Side-chain swaps in a nanobody against an Aquisalimonas mercuric ion binding protein

The surface covered by the nanobody (VHH) on the Aquisalimonas mercuric ion binding protein comprised a loop bearing cysteine and valine, the helix following it, and a nearby strand leading into a methionine-bearing loop. All structures and outcomes described here were computed predictions, with no experimental testing.

Target sequence: MKTFTTNAVLATLIGLSWAAAAQGAERTVTLEVEGMTCVTCPYMVEQSLKGVDGVVDASASMETGTAEVTFDDKRAEVEALTSATANAGFPSRVHE

Starting nanobody: QVQLQESGGGSVQAGGSLKLSCAASGRTISIYPMGWFRQAPGQDREFVATIDIDGSTYYADSVKGRFTISRDNAKNTGYLQMNSLKPEDTAVYYCAAEITDDDGSGGPQMYWGQGTQVTVSS

Predicted structure:
Amino acid sequence: MKTFTTNAVLATLIGLSWAAAAQGAERTVTLEVEGMTCVTCPYMVEQSLKGVDGVVDASASMETGTAEVTFDDKRAEVEALTSATANAGFPSRVHE
Amino acid sequence: QVQLQESGGGSVQAGGSLKLSCAASGRTISIYPMGWFRQAPGQDREFVATIDIDGSTYYADSVKGRFTISRDNAKNTGYLQMNSLKPEDTAVYYCAAEITDDDGSGGPQMYWGQGTQVTVSS
């Protein structure tokens, strides 16, 4: 006589590990960037931005003095973007 | 006075190759940073590649592995070898140089060529 009820609760753990992949909130902002006055300056700005965790893409224009940054807004904050360019020697602010 | 003259643009099918030249006159460019930029219709001029005075090269991610910047100091000429061309590479390509006066009294100044059209058809 056995009364073992085997309830497989382990299936719920698999479901939990699966759910994290559904949330990608990509946001694009434009920064006004100062001091892009050299042939390599746009590259340096782009690399400083791409070094921020959560940045998907960055494109700098010395013609307009701006950079467009696409990022996961759950992994990166705008303050991290402007700090990155400032640390590279290019002060910036969000273009509204 | 410094003058930059691009050549080598044209039309090519996707997957093709072009080599752009940037001939400089008035100053030797081998001791100055130089680069290539491009502007597609309705877009801002964007960075493509630079070569620094020490020979270090830098590329936009969109062209890395396909484009090679170089220069020939004896000819006072810079080059952009463009391989595996795509329709999205269609643009006017500009040569640029960052040049400082011989006496060092002024800061570096940017000089631009007139641009050369590159058209990549699919």

Numbering is sequential along each chain rather than by an antibody scheme, and residues are the nanobody's unless marked as the target's. Initially, Phe37, Thr50, Glu98 and Met110 surrounded target Val39, while Phe47 and Tyr58 lay against target Tyr43. Phe37, Met110 and Trp112 met target Met62. Among polar framework residues, Asp44 hydrogen-bonded to target Ser61 and Thr64, Arg45 made a backbone hydrogen bond with target Glu63, and Asp61 formed a salt bridge with target Lys50. Each mutant was built from and compared with the incumbent, the best design up to that point.

(1) Combining p.Tyr59Met in CDR2 with p.Ala97Ser in CDR3 gave a poorer predicted binder than the starting design, which remained the incumbent. Before and after, position 59 only grazed target Tyr43, as position 97 did target Val39, so the contacts did not explain the decline.

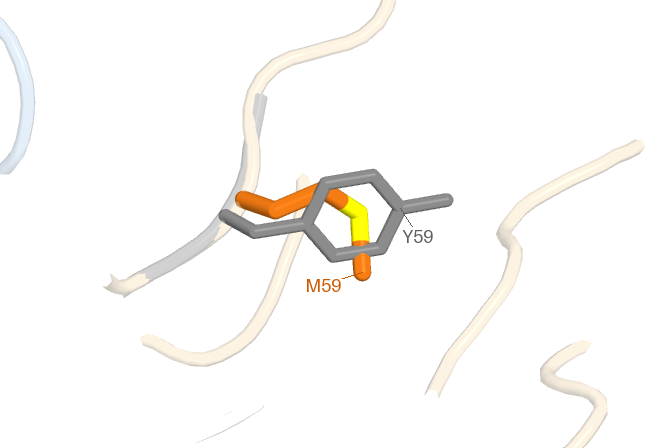
The p.Tyr59Met swap, with the old side chain gray and the new one orange; target residues, blue in close-ups, were too distant to draw. Dashes in these pictures mark polar contacts in a single prediction; a bond that most other predictions lack is treated as absent in the text.

(2) With p.Tyr58Pro in CDR2 and p.Glu98Asp in CDR3, the mutant was a better predicted binder and became the incumbent. Proline kept the tyrosine's contact with target Tyr43 but not with target Thr40. Aspartate still rested against target Cys38 and Val39 and added a hydrogen bond to the latter's backbone. The shorter side chain plausibly placed its carboxylate better, although neither swap was tested alone.

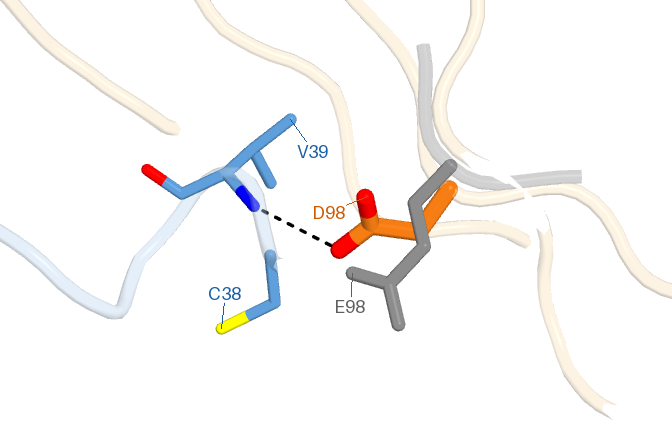
The p.Glu98Asp swap beside target Cys38 and Val39.

(3) The pair p.Pro33Ala in CDR1 and p.Thr50Lys in CDR2 made a far poorer predicted binder, for which no reliable complex emerged. Pro33 had brushed target Val39, and Thr50 had sat against target Val39 and Thr40. A long, charged lysine may have fitted badly there, but losing proline could also have mattered.

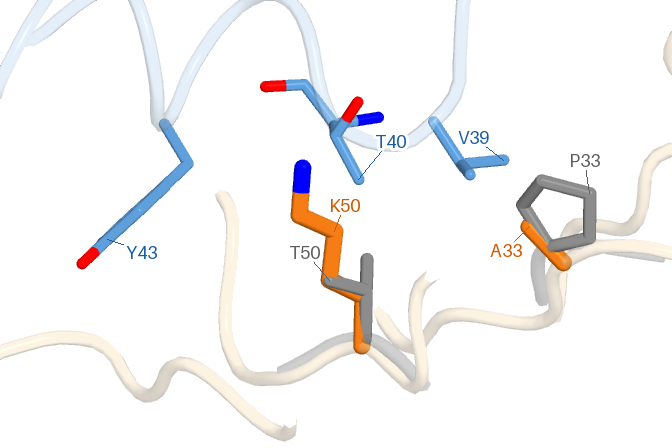
The p.Thr50Lys and p.Pro33Ala swaps overlaid on the incumbent's pose, with target Val39, Thr40 and Tyr43.

(4) Introducing p.Pro33Val and p.Asp98Leu produced a much poorer predicted binder whose placement was uncertain. Pro33 had made only slight contact, whereas Asp98 had hydrogen-bonded to the backbone of target Val39. A leucine side chain cannot form that bond, which offered one possible explanation.

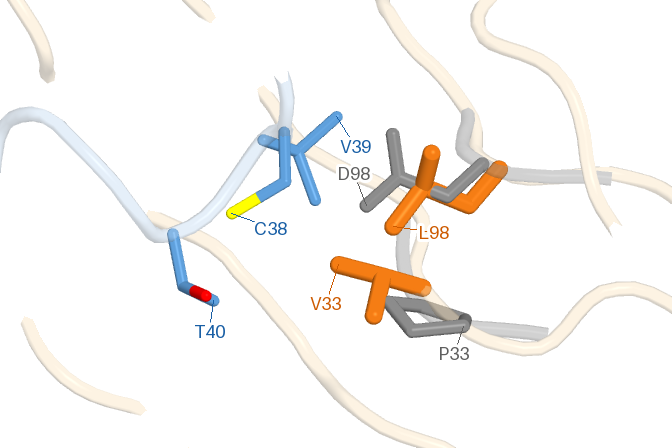
The p.Asp98Leu and p.Pro33Val swaps on the incumbent's pose, near target Cys38, Val39 and Thr40.

(5) The adjacent CDR2 swaps p.Pro58Glu and p.Tyr59Asn yielded a far poorer predicted binder, without a dependable binding geometry. Pro58 had leaned on target Tyr43, which Tyr59 just reached. A charged and a polar side chain may have made worse partners for that aromatic ring.

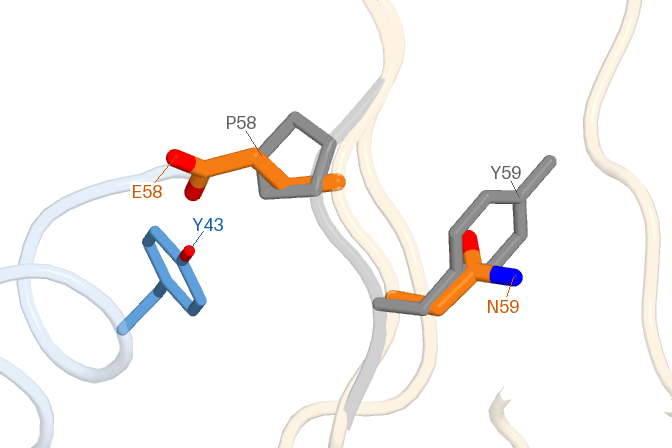
The p.Pro58Glu and p.Tyr59Asn swaps superimposed on the incumbent's pose, with target Tyr43.

(6) The mutant carrying p.Ala96Glu and p.Ala97Ile was a much poorer predicted binder and could not be placed reliably. Both alanines, at the base of CDR3, had lightly touched target Val39. The added bulk or charge perhaps crowded this region or disturbed the loop.

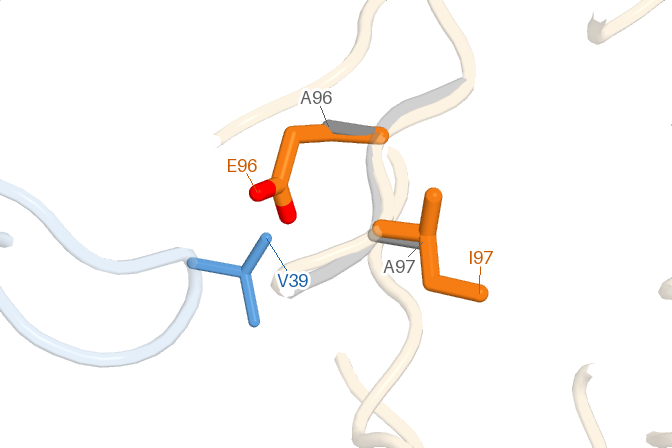
The p.Ala96Glu and p.Ala97Ile swaps on the incumbent's pose, beside target Val39.

(7) Together, p.Pro58Arg and p.Asp98Glu gave a far poorer predicted binder with no trustworthy pose. They replaced the proline against target Tyr43 and the aspartate bonded to target Val39. Because the starting design had accommodated Glu98, the long, charged arginine seemed the likelier cause, though it was not isolated.

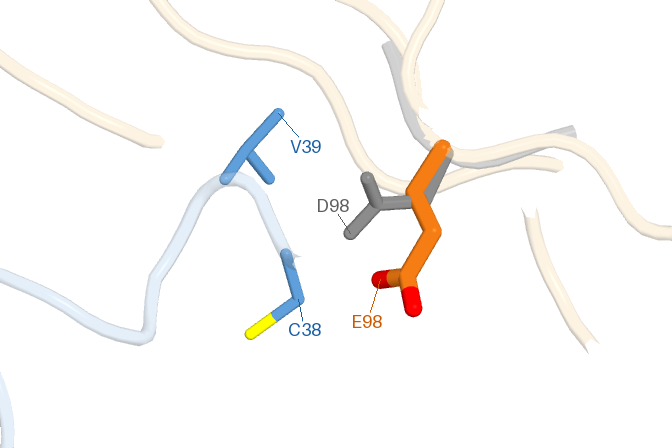
The p.Asp98Glu swap overlaid on the incumbent's pose, with target Cys38 and Val39.

(8) Alone, p.Ala96Gly made a poorer predicted binder. Position 96 still skimmed target Val39, but Phe47 lost its packing against target Pro42, as did Met110 against target Val39. Glycine's flexibility may have loosened the base of CDR3 and shifted the wider interface.

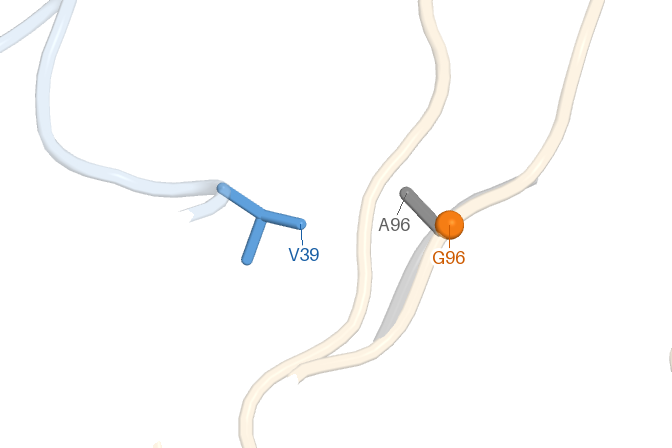
The p.Ala96Gly swap near target Val39.

(9) The CDR2 swap p.Thr50Ser gave a better predicted binder and was carried forward. Threonine had pressed against target Val39 and Thr40, whereas serine touched them only lightly. No new contact accounted for the gain; removing a methyl group while keeping the hydroxyl may have eased a tight fit.

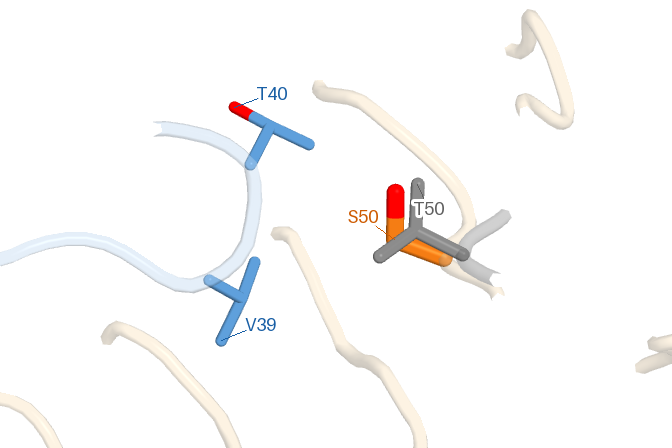
The p.Thr50Ser swap beside target Val39 and Thr40.

(10) With p.Asp98His, the nanobody became a far poorer predicted binder, lacking a credible pose. Aspartate had fitted against target Cys38 and Val39 and bonded to the backbone there. The bulkier, mostly neutral imidazole probably could not reproduce that arrangement.

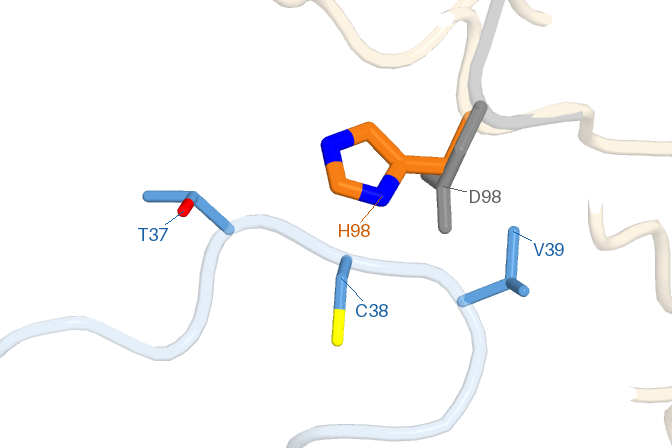
The p.Asp98His swap on the incumbent's pose, with target Thr37, Cys38 and Val39.

(11) The single swap p.Pro58Asp resulted in a much poorer predicted binder, and its orientation was unresolved. Both proline and the original tyrosine had offered a ring to target Tyr43. Every mutant with a charge here had fared badly, suggesting a preference for nonpolar packing, perhaps aided by proline's rigidity.

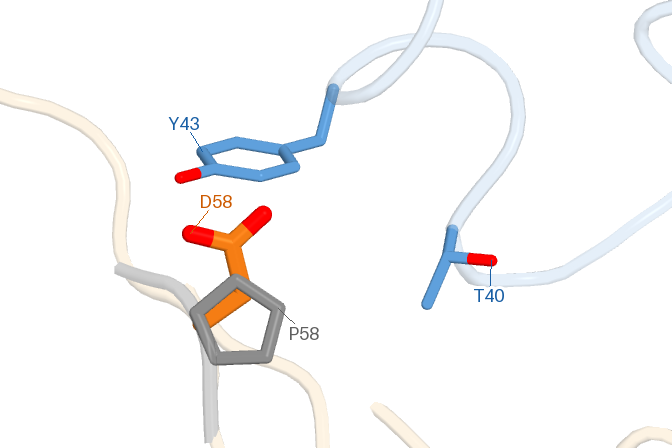
The p.Pro58Asp swap superimposed on the incumbent's pose, near target Thr40 and Tyr43.

(12) Pairing p.Gly35Tyr in CDR1 with p.Tyr59Leu in CDR2 produced a far poorer predicted binder with no reliable placement. Gly35 had just reached target Val39, and Tyr59 target Tyr43. An aromatic ring may have found no room at the glycine's site, although leucine's effect was not separable.

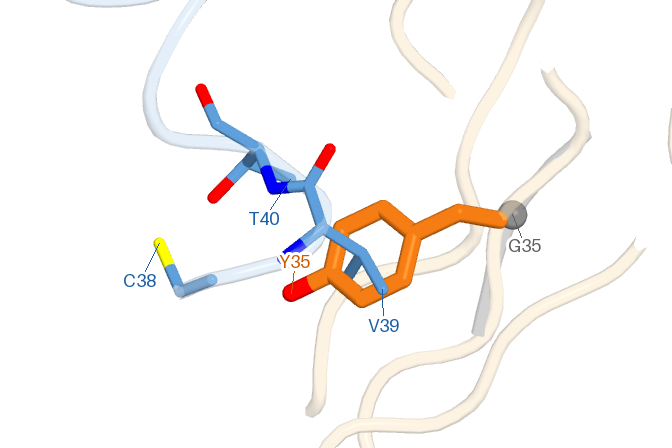
The p.Gly35Tyr swap on the incumbent's pose, with target Cys38, Val39 and Thr40.

(13) When p.Gly35Tyr accompanied p.Ala96Ser, the mutant was again a far poorer predicted binder of uncertain pose. Both original residues had bordered target Val39. The tyrosine shared with the preceding mutant strengthened the case for crowding at position 35 without proving it.

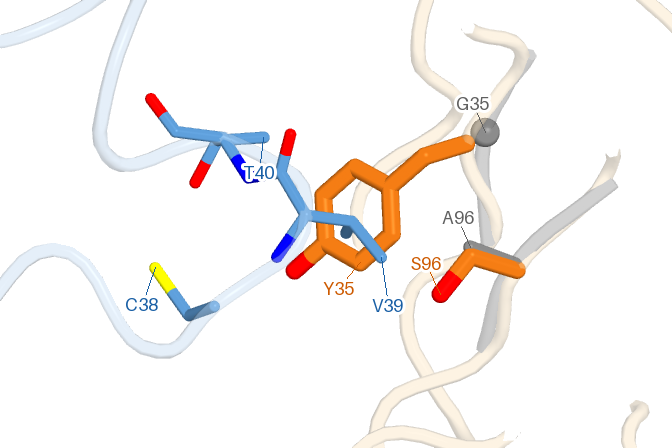
The p.Gly35Tyr and p.Ala96Ser swaps on the incumbent's pose, beside target Cys38, Val39 and Thr40.

(14) The p.Tyr59Lys mutant was about as good a predicted binder as the incumbent, which was retained. Lysine, like tyrosine, scarcely met target Tyr43. This peripheral position apparently tolerated a positive charge.

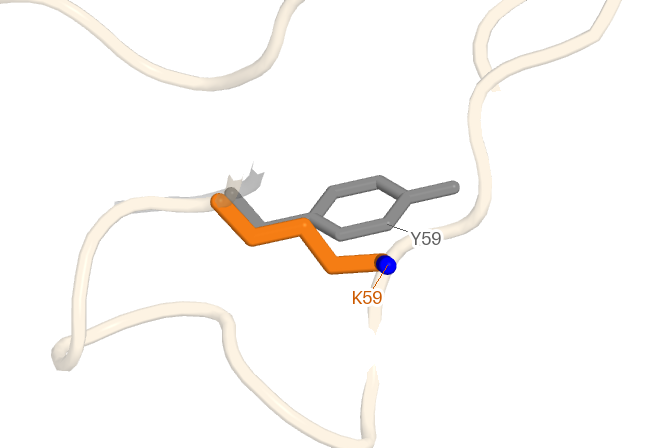
The p.Tyr59Lys swap, with no target residue near enough to draw.

(15) In CDR3, p.Met110Leu gave a far poorer predicted binder. Methionine had nestled against target Cys38, Val39 and Met62; leucine only brushed the last two, and Asp44 lost its hydrogen bond to target Ser61. Though also hydrophobic, branched leucine probably lacked the reach and flexibility to span both target loops.

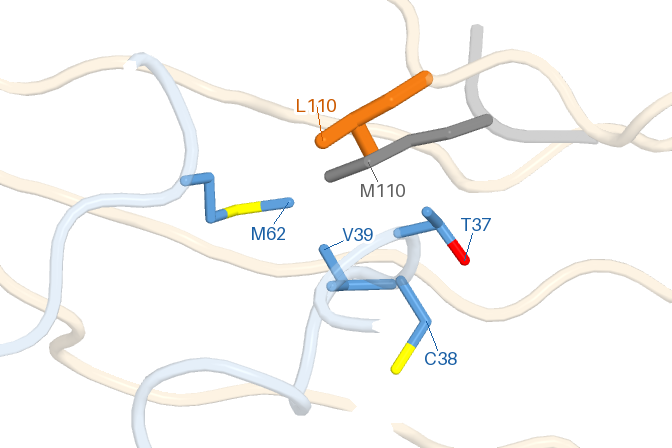
The p.Met110Leu swap with target Thr37, Cys38, Val39 and Met62.

(16) The combination of p.Pro33Val in CDR1 and p.Gly107Pro in CDR3 made a better predicted binder, and both swaps were kept. Valine packed against target Val39, which proline had merely grazed. Position 107 made no lasting target contact either way, though proline may have stiffened CDR3. Neither swap could be credited alone, but the acceptance of Val33 here pointed toward Leu98 as the problem in mutant 4.

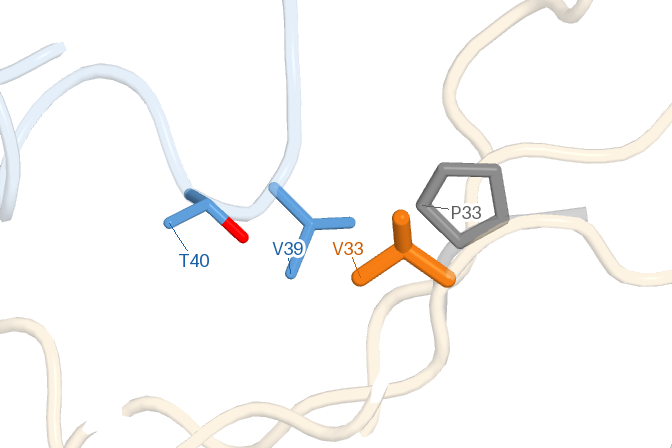
The p.Pro33Val swap beside target Val39 and Thr40.

Mutant 16 was the best design overall, a far better predicted binder than the start, with a confidently modelled interface. It carried p.Pro33Val, p.Thr50Ser, p.Tyr58Pro, p.Glu98Asp and p.Gly107Pro.

Final nanobody: QVQLQESGGGSVQAGGSLKLSCAASGRTISIYVMGWFRQAPGQDREFVASIDIDGSTPYADSVKGRFTISRDNAKNTGYLQMNSLKPEDTAVYYCAADITDDDGSGPPQMYWGQGTQVTVSS

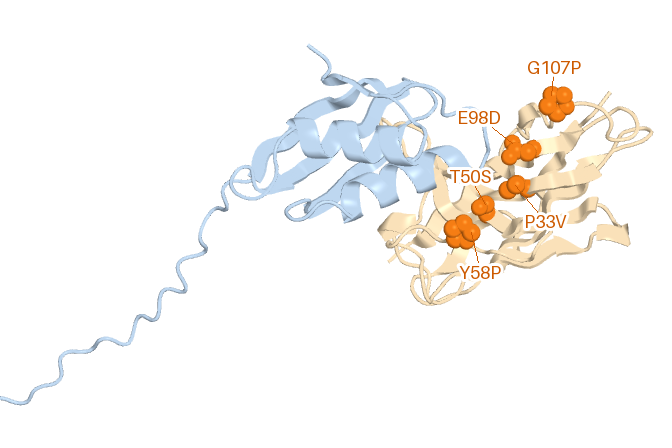
The whole final complex, with the target pale blue, the nanobody pale orange and side chains differing from the start as orange spheres.

The predictions favored a binder that fitted closely around target Val39, with hydrophobic Val33, Phe37 and Met110, the last two also covering target Met62. They preferred a short carboxylate at 98 to meet the backbone of target Val39, and a small hydroxyl at 50, where serine hydrogen-bonded to target Thr40 in the final model. The uncharged rings of Phe47 and Pro58 covered target Tyr43. Polar framework residues, never varied, completed the interface: Asp44 hydrogen-bonded to target Ser61, while Arg45 and Asp61 formed salt bridges with target Glu63 and Lys50, respectively.

Single swaps argued against aspartate at 58, glycine at 96, histidine at 98 and leucine at 110. Less certainly, since the evidence came from paired swaps, the predictions also disfavored other charges at 58, leucine at 98, and bulky or charged side chains at 35, 50, 96 and 97, where space around target Val39 appeared limited.